# Antibody swaps at a glutaredoxin surface

The surface covered by this antibody Fv is a short helical stretch of glutaredoxin from Herpetosiphon and the loops beside it, a patch of mixed hydrophobic and charged side chains. All structures and binding outcomes here come from computation rather than measurement.

Target sequence: MDWQLYMRPGCHLCDEAEQWLEALAHEFQAQLVCINILDDITVYERYKYKIPVLQIAAQSWYYPFNETTIRNALNSIPNPNQGV

Starting design: VH: QVQLQQSDAELVKPGASVKISCKASGYTFTDYNMHWVKQKPEQGLEWIGYIEPESGDTKYNEKFKGKATLTADKSSSTAYMQLNSLTSEDSAVYFCKMGAYGYWGQGTTLTVSS VL: DIVMTQSQKFMSTSLGNRVSVTCKASQNVLDLVAWFQQKPGQSPKTLIYSASTRASGVPDRFTGSGSGTDFTLTINNVQSEDLAEYFCQQDTQGTVTFGGGTKLEIK

The predicted pose of the binder on its target:
């Protein structure tokens, strides 16, 4: 399943989150998809004060969040890629 | 297609109140703030405020606190602006707008005659 | 309150020329600036948001630039349909203020 990161160019917090999210997504056998909110004015309206925003399936995380927060959330959910 | 349909022009007397409506279609009404803007003839634009339709929370330009009251009806996808204690200074075209940059309504002309 | 100042109320130009409309913020508004075009008898239309990002369907002869306090809308190769009033807007911290507008006339 794709992980979606809402971001924009020039957002330092977004750049930082992208780096560790890329590695974490790879560890969980997922693909990180970056969504530049500047590409659509309605997406920009929705997220311009909130980025970075991570969305995995129906769950969203609004900043502040970090690798520990996301890792803990993922480990508390049944994951077919975790080996059962 | 996004559309904001505003109520018809109003001619009212000083001291009265008026309620202007803005019916939204073509998007999920509760996903975006509804903004209201005033434009007097040959003058610029003034931001009045917005309402968050999901929560009913509002934010106002200080100039319009006590003058304007913003409400929303989620079931009809309609936002409202009530203007109280009208004076000739309230004569203007009023727009609703989806968010800070989005689609504008066609405008509602308010004339307050002495 | 953040004041947005468009020092030129009227500008006149000829077809094909380049014009620049300026807007100055009373304090740092980052890049949270938009430009609107309002043709006579019409509702405003968004041209630029986030200082330099063109809205969908806006011709590339419209460009926005600036950050912080000084912003410019540049219209290259002015066309007759560009006869309009142009407004800047800031929306830092959820509050909105508009510039006073600049009317562009084409002689």
């Amino acid at each position: 399943m794709d992980w979606q990161l809402y971001m924009r160019p020039g957002c330092h917090l977004c750049d930082e989150a992208e780096q560790w999210l890329e590695a974490l997504a790879h560890e969980f056998q997922a693909q990180l998809v970056c969504i530049n909110i500047l590409d659509d004015i309605t997406v920009y309206e929705r997220y311009k004060y909130k980025i970075p925003v991570l969305q995995i399936a129906a769950q969203s995380w609004y900043y502040p969040f970090n690798e520990t927060t996301i890792r803990n959330a993922l480990n508390s959910i049944p994951n077919p890629n975790q080996g059962v | 297609q996004v559309q904001l349909q505003q109520s018809d022009a109003e001619l009212v007397k000083p001291g009265a109140s008026v309620k202007i409506s803005c019916k939204a279609s073509g998007y999920t009404f509760t996903d975006y703030n509804m903004h209201w803007v005033k434009q007097k003839p040959e003058q610029g634009l003034e931001w009045i405020g917005y309402i968050e339709p999901e929560s009913g929370d509002t934010k106002y330009n200080e100039k319009f606190k006590g003058k304007a009251t913003l409400t929303a009806d989620k079931s009809s996808s309609t936002a409202y602006m009530q203007l109280n204690s009208l004076t000739s200074e309230d004569s203007a075209v009023y727009f609703c707008k989806m968010g800070a940059y989005g689609y504008w309504g066609q405008g509602t002309t308010l004339t307050v005659s002495s | 309150d953040i004041v947005m100042t468009q020092s030129q109320k009227f500008m006149s130009t000829s077809l094909g020329n380049r014009v620049s409309v300026t807007c100055k913020a009373s304090q740092n508004v980052l890049d949270l600036v938009a430009w609107f075009q309002q043709k006579p008898g019409q509702s405003p239309k968004t041209l630029i948001y986030s200082a330099s990002t063109r809205a969908s369907g806006v011709p590339d002869r419209f460009t926005g630039s600036g950050s912080g306090t000084d912003f410019t809308l540049t219209i290259n190769n002015v066309q007759s349909e560009d006869l309009a009033e142009y407004f800047c807007q800031q929306d830092t911290q959820g509050t909105v203020t508009f510039g006073g507008g600049t009317k562009l006339e084409i002689k």

Numbering is sequential along each chain, not by an antibody scheme. In the starting model, heavy Ala100 and Tyr101 make backbone hydrogen bonds to target Glu45, while light Tyr49 lies against target Leu38, Ile41 and Tyr44. Salt bridges join heavy Asp31 to target Arg46, light Asp31 to target Arg8, and light Asp91 to target Lys48.

Each mutant is built on and compared with the reference, the best design so far, beginning with the starting design.

## Heavy Tyr101→Ser and light Asp91→Arg

With heavy Tyr101→Ser and light Asp91→Arg, the modelled interface deteriorates, and neither swap is kept. Heavy Tyr101 normally rests on target Ile41, Tyr44, Glu45 and Lys48, and light Asp91 bonds to target Lys48 and Tyr49. The mutant cannot be placed reliably. Repulsion between the new arginine and target Lys48 is a plausible cause, though this pair does not separate the swaps.

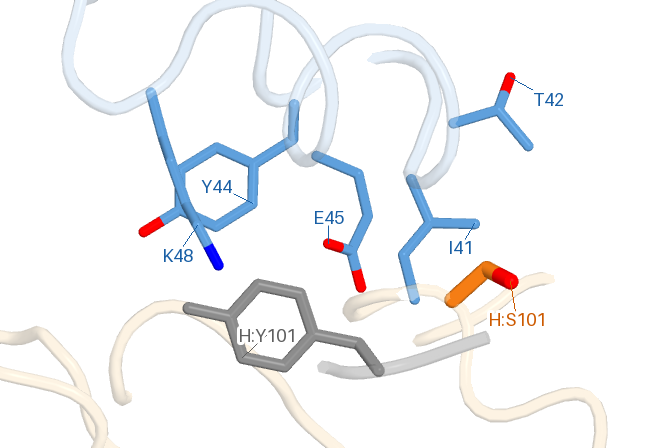
Heavy Tyr101→Ser overlaid on the reference pose, with the old side chain gray, the new one orange, and target residues including Tyr44, Glu45 and Lys48 blue. Only one of the repeated predictions is pictured each time, with dashes for its possible hydrogen bonds; the text goes by what most predictions agree on, which may be fewer bonds.

## Light Ser50→Phe and light Gly94→Asn

Light Ser50→Phe with light Gly94→Asn leaves the modelled interface about level, so the reference stands. There, the serine hydrogen-bonds to target Arg8 and touches target Tyr44, while the glycine grazes target Tyr49. The mutant's position is uncertain, so contacts cannot explain the tie.

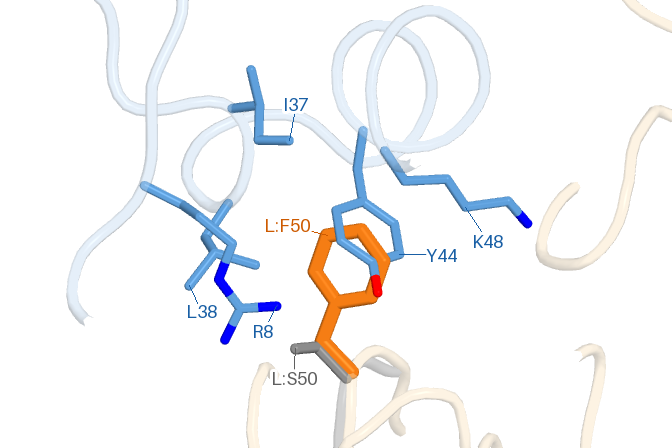
Light Ser50→Phe overlaid on the reference pose, near target Arg8, Leu38 and Tyr44.

## Heavy Tyr32→Asn and light Ala55→Leu

The modelled interface improves with heavy Tyr32→Asn and light Ala55→Leu, and this mutant becomes the reference. In place of the tyrosine's packing against target Thr42 and Glu45, the asparagine hydrogen-bonds to the Thr42 backbone. The leucine reaches target Ile41, whereas alanine has no lasting contact. Heavy Gly102 also gains a backbone hydrogen bond to target Glu45, while heavy Tyr101 releases target Ile41 and Lys48. The gain could come from the new polar bonds, the hydrophobic cover, or both.

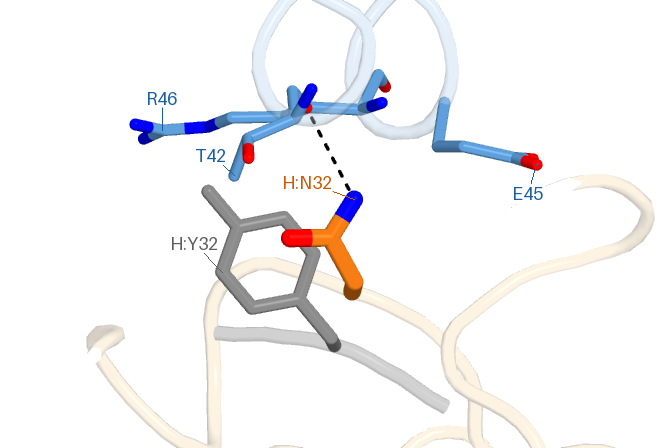
Heavy Tyr32→Asn beside target Thr42, Glu45 and Arg46.

## Heavy Tyr101→Leu and light Tyr49→Asp

Combining heavy Tyr101→Leu with light Tyr49→Asp makes the modelled interface deteriorate sharply, and both are dropped. In the reference, both rings lean on target Tyr44, and light Tyr49 also covers target Ile41. No dependable pose emerges, but aspartate probably suits this hydrophobic patch poorly, since burying a charge is costly.

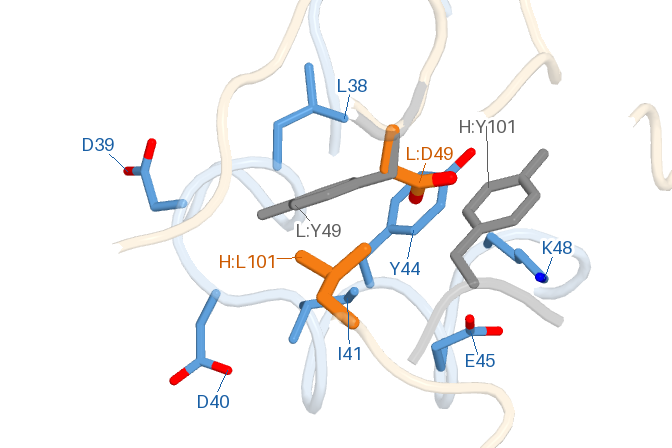
Light Tyr49→Asp and heavy Tyr101→Leu overlaid on the reference pose, with target Leu38, Ile41, Tyr44 and Glu45.

## Heavy Tyr101→Arg and light Gly94→Pro

Heavy Tyr101→Arg plus light Gly94→Pro brings a large deterioration of the modelled interface, leaving the reference unchanged. The original residues make backbone hydrogen bonds to target Glu45 and Tyr49 respectively, and the mutant's contacts are unresolved. Arginine may be too long to fit despite the nearby negative charge, or proline, which is rigid and lacks a backbone NH, may disturb its loop.

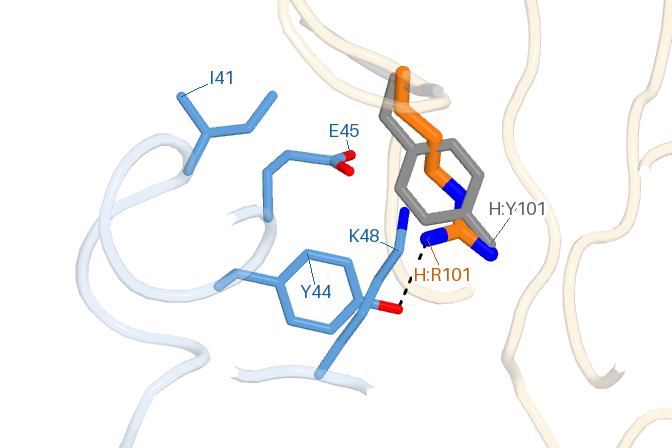
Heavy Tyr101→Arg among target Ile41, Tyr44, Glu45 and Lys48.

## Heavy Asn32→Thr and light Thr53→Arg

After heavy Asn32→Thr and light Thr53→Arg, the modelled interface deteriorates, and the pair is set aside. Heavy Thr32 trades the hydrogen bond to target Thr42 for packing on target Glu45 and Arg46. Light Arg53 turns a faint contact with target Leu38 into packing and a hydrogen bond, and adds a salt bridge to target Asp39. Meanwhile, light Ser50 loses its bond to target Arg8. The added contacts apparently fail to repay the losses.

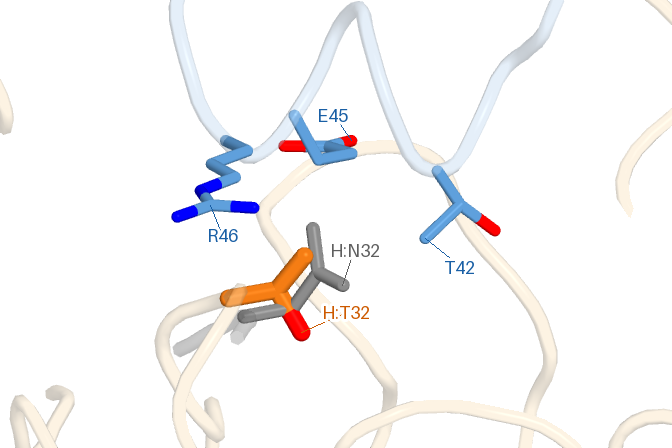
Heavy Asn32→Thr next to target Thr42, Glu45 and Arg46.

## Heavy Asn32→Asp and light Tyr49→Phe

The modelled interface holds roughly steady under heavy Asn32→Asp and light Tyr49→Phe, and neither is adopted. The aspartate only skims target Thr42 and Glu45. Phenylalanine lacks the hydrogen bond to the target Leu38 backbone but covers target Leu38, Ile41 and Tyr44, suggesting that the ring matters more than the hydroxyl. Heavy Tyr101 regains target Ile41 and Lys48, which may offset the lost bonds.

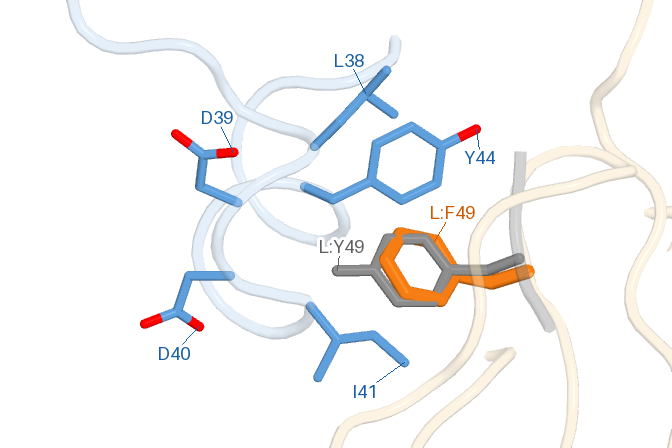
Light Tyr49→Phe with target Leu38, Ile41 and Tyr44.

## Heavy Gly102→Asp and light Tyr49→Leu

When heavy Gly102→Asp accompanies light Tyr49→Leu, the modelled interface deteriorates greatly, so the reference stays. The mutant has no trustworthy pose. Aspartate may be repelled by target Glu45, the glycine's hydrogen-bond partner, and leucine may be a poor substitute for a flat ring over target Ile41 and Tyr44.

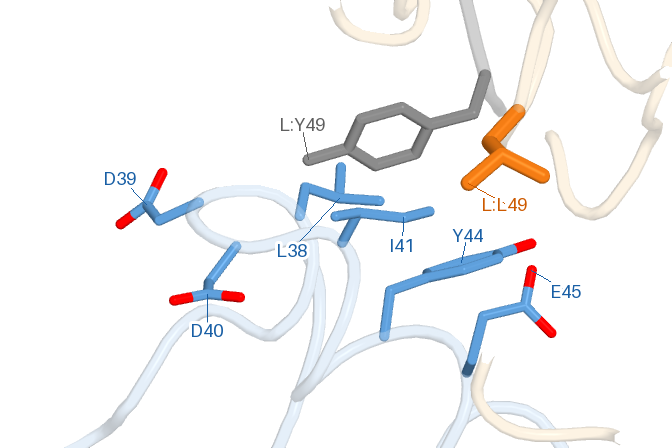
Light Tyr49→Leu near target Leu38, Ile41, Tyr44 and Glu45.

## Light Leu32→Tyr

Light Leu32→Tyr alone improves the modelled interface and is carried forward. Leucine scarcely reaches target Tyr44 and Tyr49, whereas tyrosine lies against target Lys48 and Tyr49 and hydrogen-bonds to the Lys48 backbone. Heavy Met98 also picks up target Glu45. The credit belongs to this one swap, probably because a longer aromatic side chain with a polar tip can both cover the target loop and bond to it.

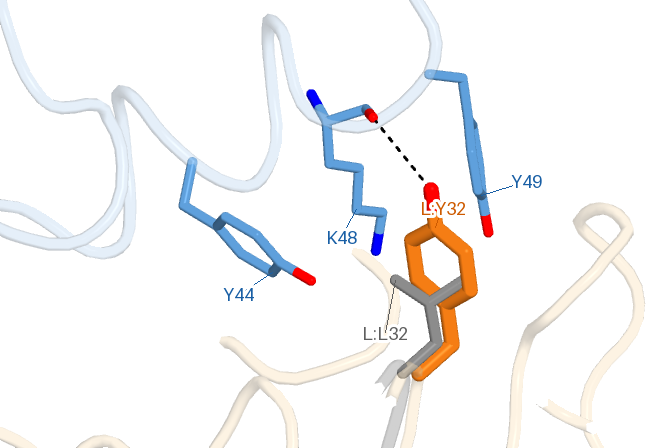
Light Leu32→Tyr beside target Tyr44, Lys48 and Tyr49.

## Heavy Gly102→Pro and light Gly94→Ala

In the mutant with heavy Gly102→Pro and light Gly94→Ala, the modelled interface deteriorates, and both swaps are discarded. Alanine sits more firmly on target Tyr49 than glycine does. However, heavy positions 101 and 102 both lose their backbone hydrogen bonds to target Glu45. Proline's missing NH and restricted geometry are the likely reason.

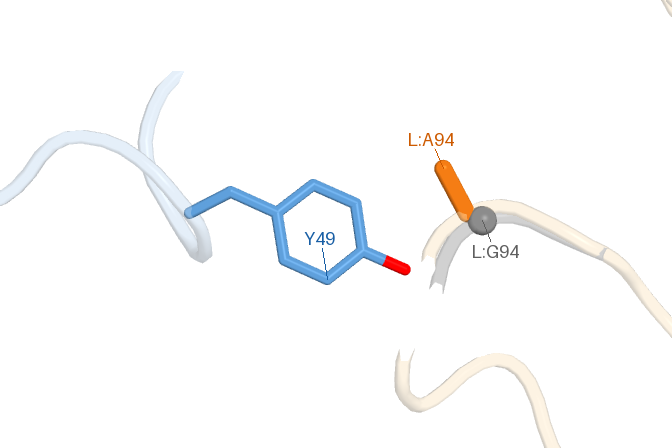
Light Gly94→Ala next to target Tyr49.

## Light Gln93→Ile

Light Gln93→Ile makes little difference to the modelled interface, and the reference is retained. Neither side chain keeps a steady contact with the target, which fits the result.

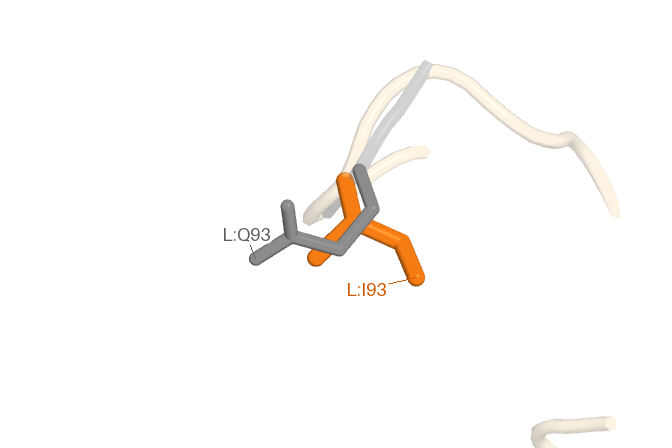
Light Gln93→Ile, with no target residue close enough to draw.

## Light Thr53→Ile

With light Thr53→Ile, the modelled interface is essentially unchanged, so threonine stays. Both residues merely brush target Leu38. Elsewhere, heavy Tyr101 gains contact with target Lys48 and heavy Met98 loses target Glu45, apparently an even exchange.

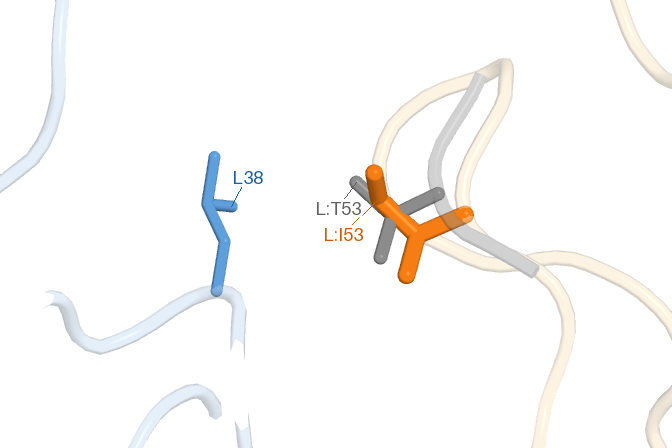
Light Thr53→Ile near target Leu38.

## Light Tyr49→Pro and light Ser50→Glu

The modelled interface deteriorates severely with light Tyr49→Pro and light Ser50→Glu, and neither goes forward. These swaps replace two neighbours that rest on target Tyr44 and hydrogen-bond to target Leu38 and Arg8 respectively. Glutamate could in principle pair with that arginine, but no reliable pose supports this. Losing the ring and constraining the backbone may outweigh any such attraction.

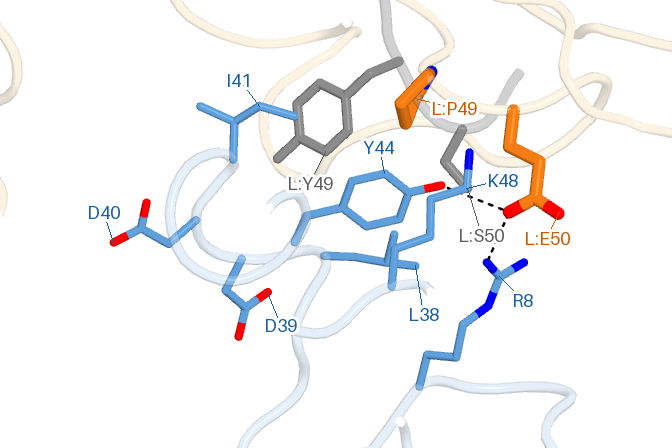
Light Tyr49→Pro and light Ser50→Glu with target Arg8, Leu38, Ile41 and Tyr44.

## Heavy Tyr101→Ser and light Gln93→Ile

Pairing heavy Tyr101→Ser with light Gln93→Ile improves the modelled interface greatly, giving a new reference. Serine gives up the ring's packing on target Tyr44 and Glu45, but keeps the backbone hydrogen bond to Glu45 and adds another through its hydroxyl. Heavy Asn32 now rests against target Glu45 and Arg46, although heavy Met98 and Gly102 lose that glutamate. The isoleucine only grazes target Tyr49.

Because light Gln93→Ile alone is neutral on the same reference, serine probably drives the gain, though cooperation is possible. Its earlier setback may reflect the accompanying light Arg91 or the different background.

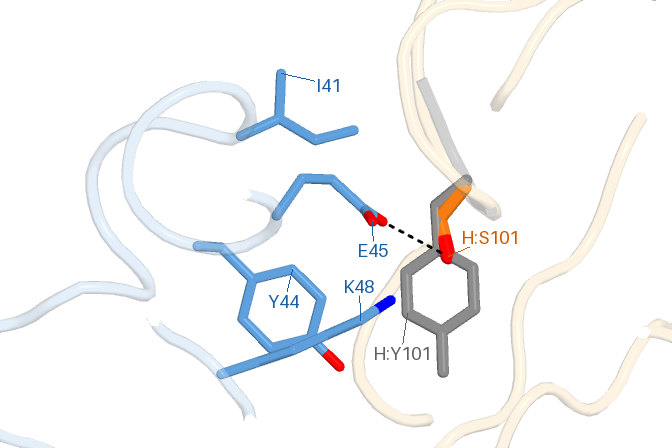
Heavy Tyr101→Ser among target Ile41, Tyr44, Glu45 and Lys48.

## Heavy Asn32→Lys and light Tyr32→Val

Heavy Asn32→Lys and light Tyr32→Val together make the modelled interface deteriorate steeply, and the reference holds. Lysine touches target Thr42, Glu45 and Arg46 but lacks asparagine's hydrogen bonds to the target backbone, and it brings positive charge near that arginine. Valine barely reaches target Tyr44 and forfeits tyrosine's contacts with target Lys48 and Tyr49. Light Gly94 also loses its bond to target Tyr49. Either swap could account for the decline.

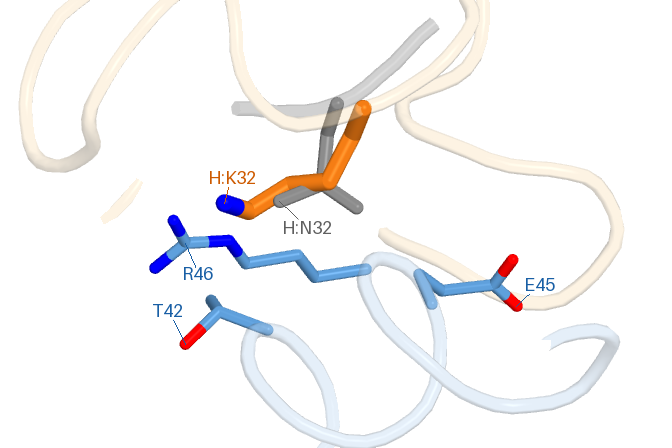
Heavy Asn32→Lys beside target Thr42, Glu45 and Arg46.

## The resulting design

The best design carries heavy Tyr32→Asn and Tyr101→Ser with light Leu32→Tyr, Ala55→Leu and Gln93→Ile. Its modelled interface is confidently placed and greatly improved over the start.

Final design: VH: QVQLQQSDAELVKPGASVKISCKASGYTFTDNNMHWVKQKPEQGLEWIGYIEPESGDTKYNEKFKGKATLTADKSSSTAYMQLNSLTSEDSAVYFCKMGASGYWGQGTTLTVSS VL: DIVMTQSQKFMSTSLGNRVSVTCKASQNVLDYVAWFQQKPGQSPKTLIYSASTRLSGVPDRFTGSGSGTDFTLTINNVQSEDLAEYFCQQDTIGTVTFGGGTKLEIK

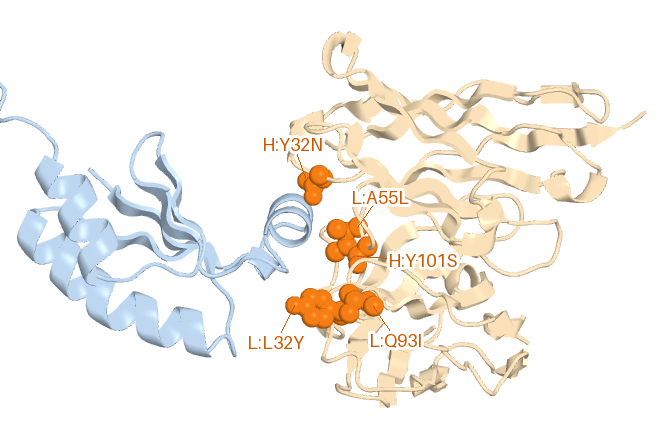
The whole final complex, with the target pale blue, the binder pale orange, and side chains that differ from the start as orange spheres.

## What this target wants from a binder

Around target Glu45, the predictions favor compact hydrogen-bonding groups: the backbone of heavy Ala100, serine at heavy 101, and asparagine at heavy 32 to reach the backbone of target Thr42 and Arg46.

They also favor an aromatic ring at light 49 over target Leu38, Ile41 and Tyr44, and tyrosine at light 32 against target Lys48 and Tyr49. Leucine at light 55 adds cover on target Ile41, though its benefit is not separated from that of heavy Asn32. Aspartates at heavy 31, light 31 and light 91 meet target Arg46, Arg8 and Lys48 respectively.

The cautions rest on paired swaps and are less certain. The predictions disfavor non-aromatic residues at light 49, proline where the backbone bonds to the target, aspartate at heavy 102, and long positive side chains at heavy 32, heavy 101 or light 91.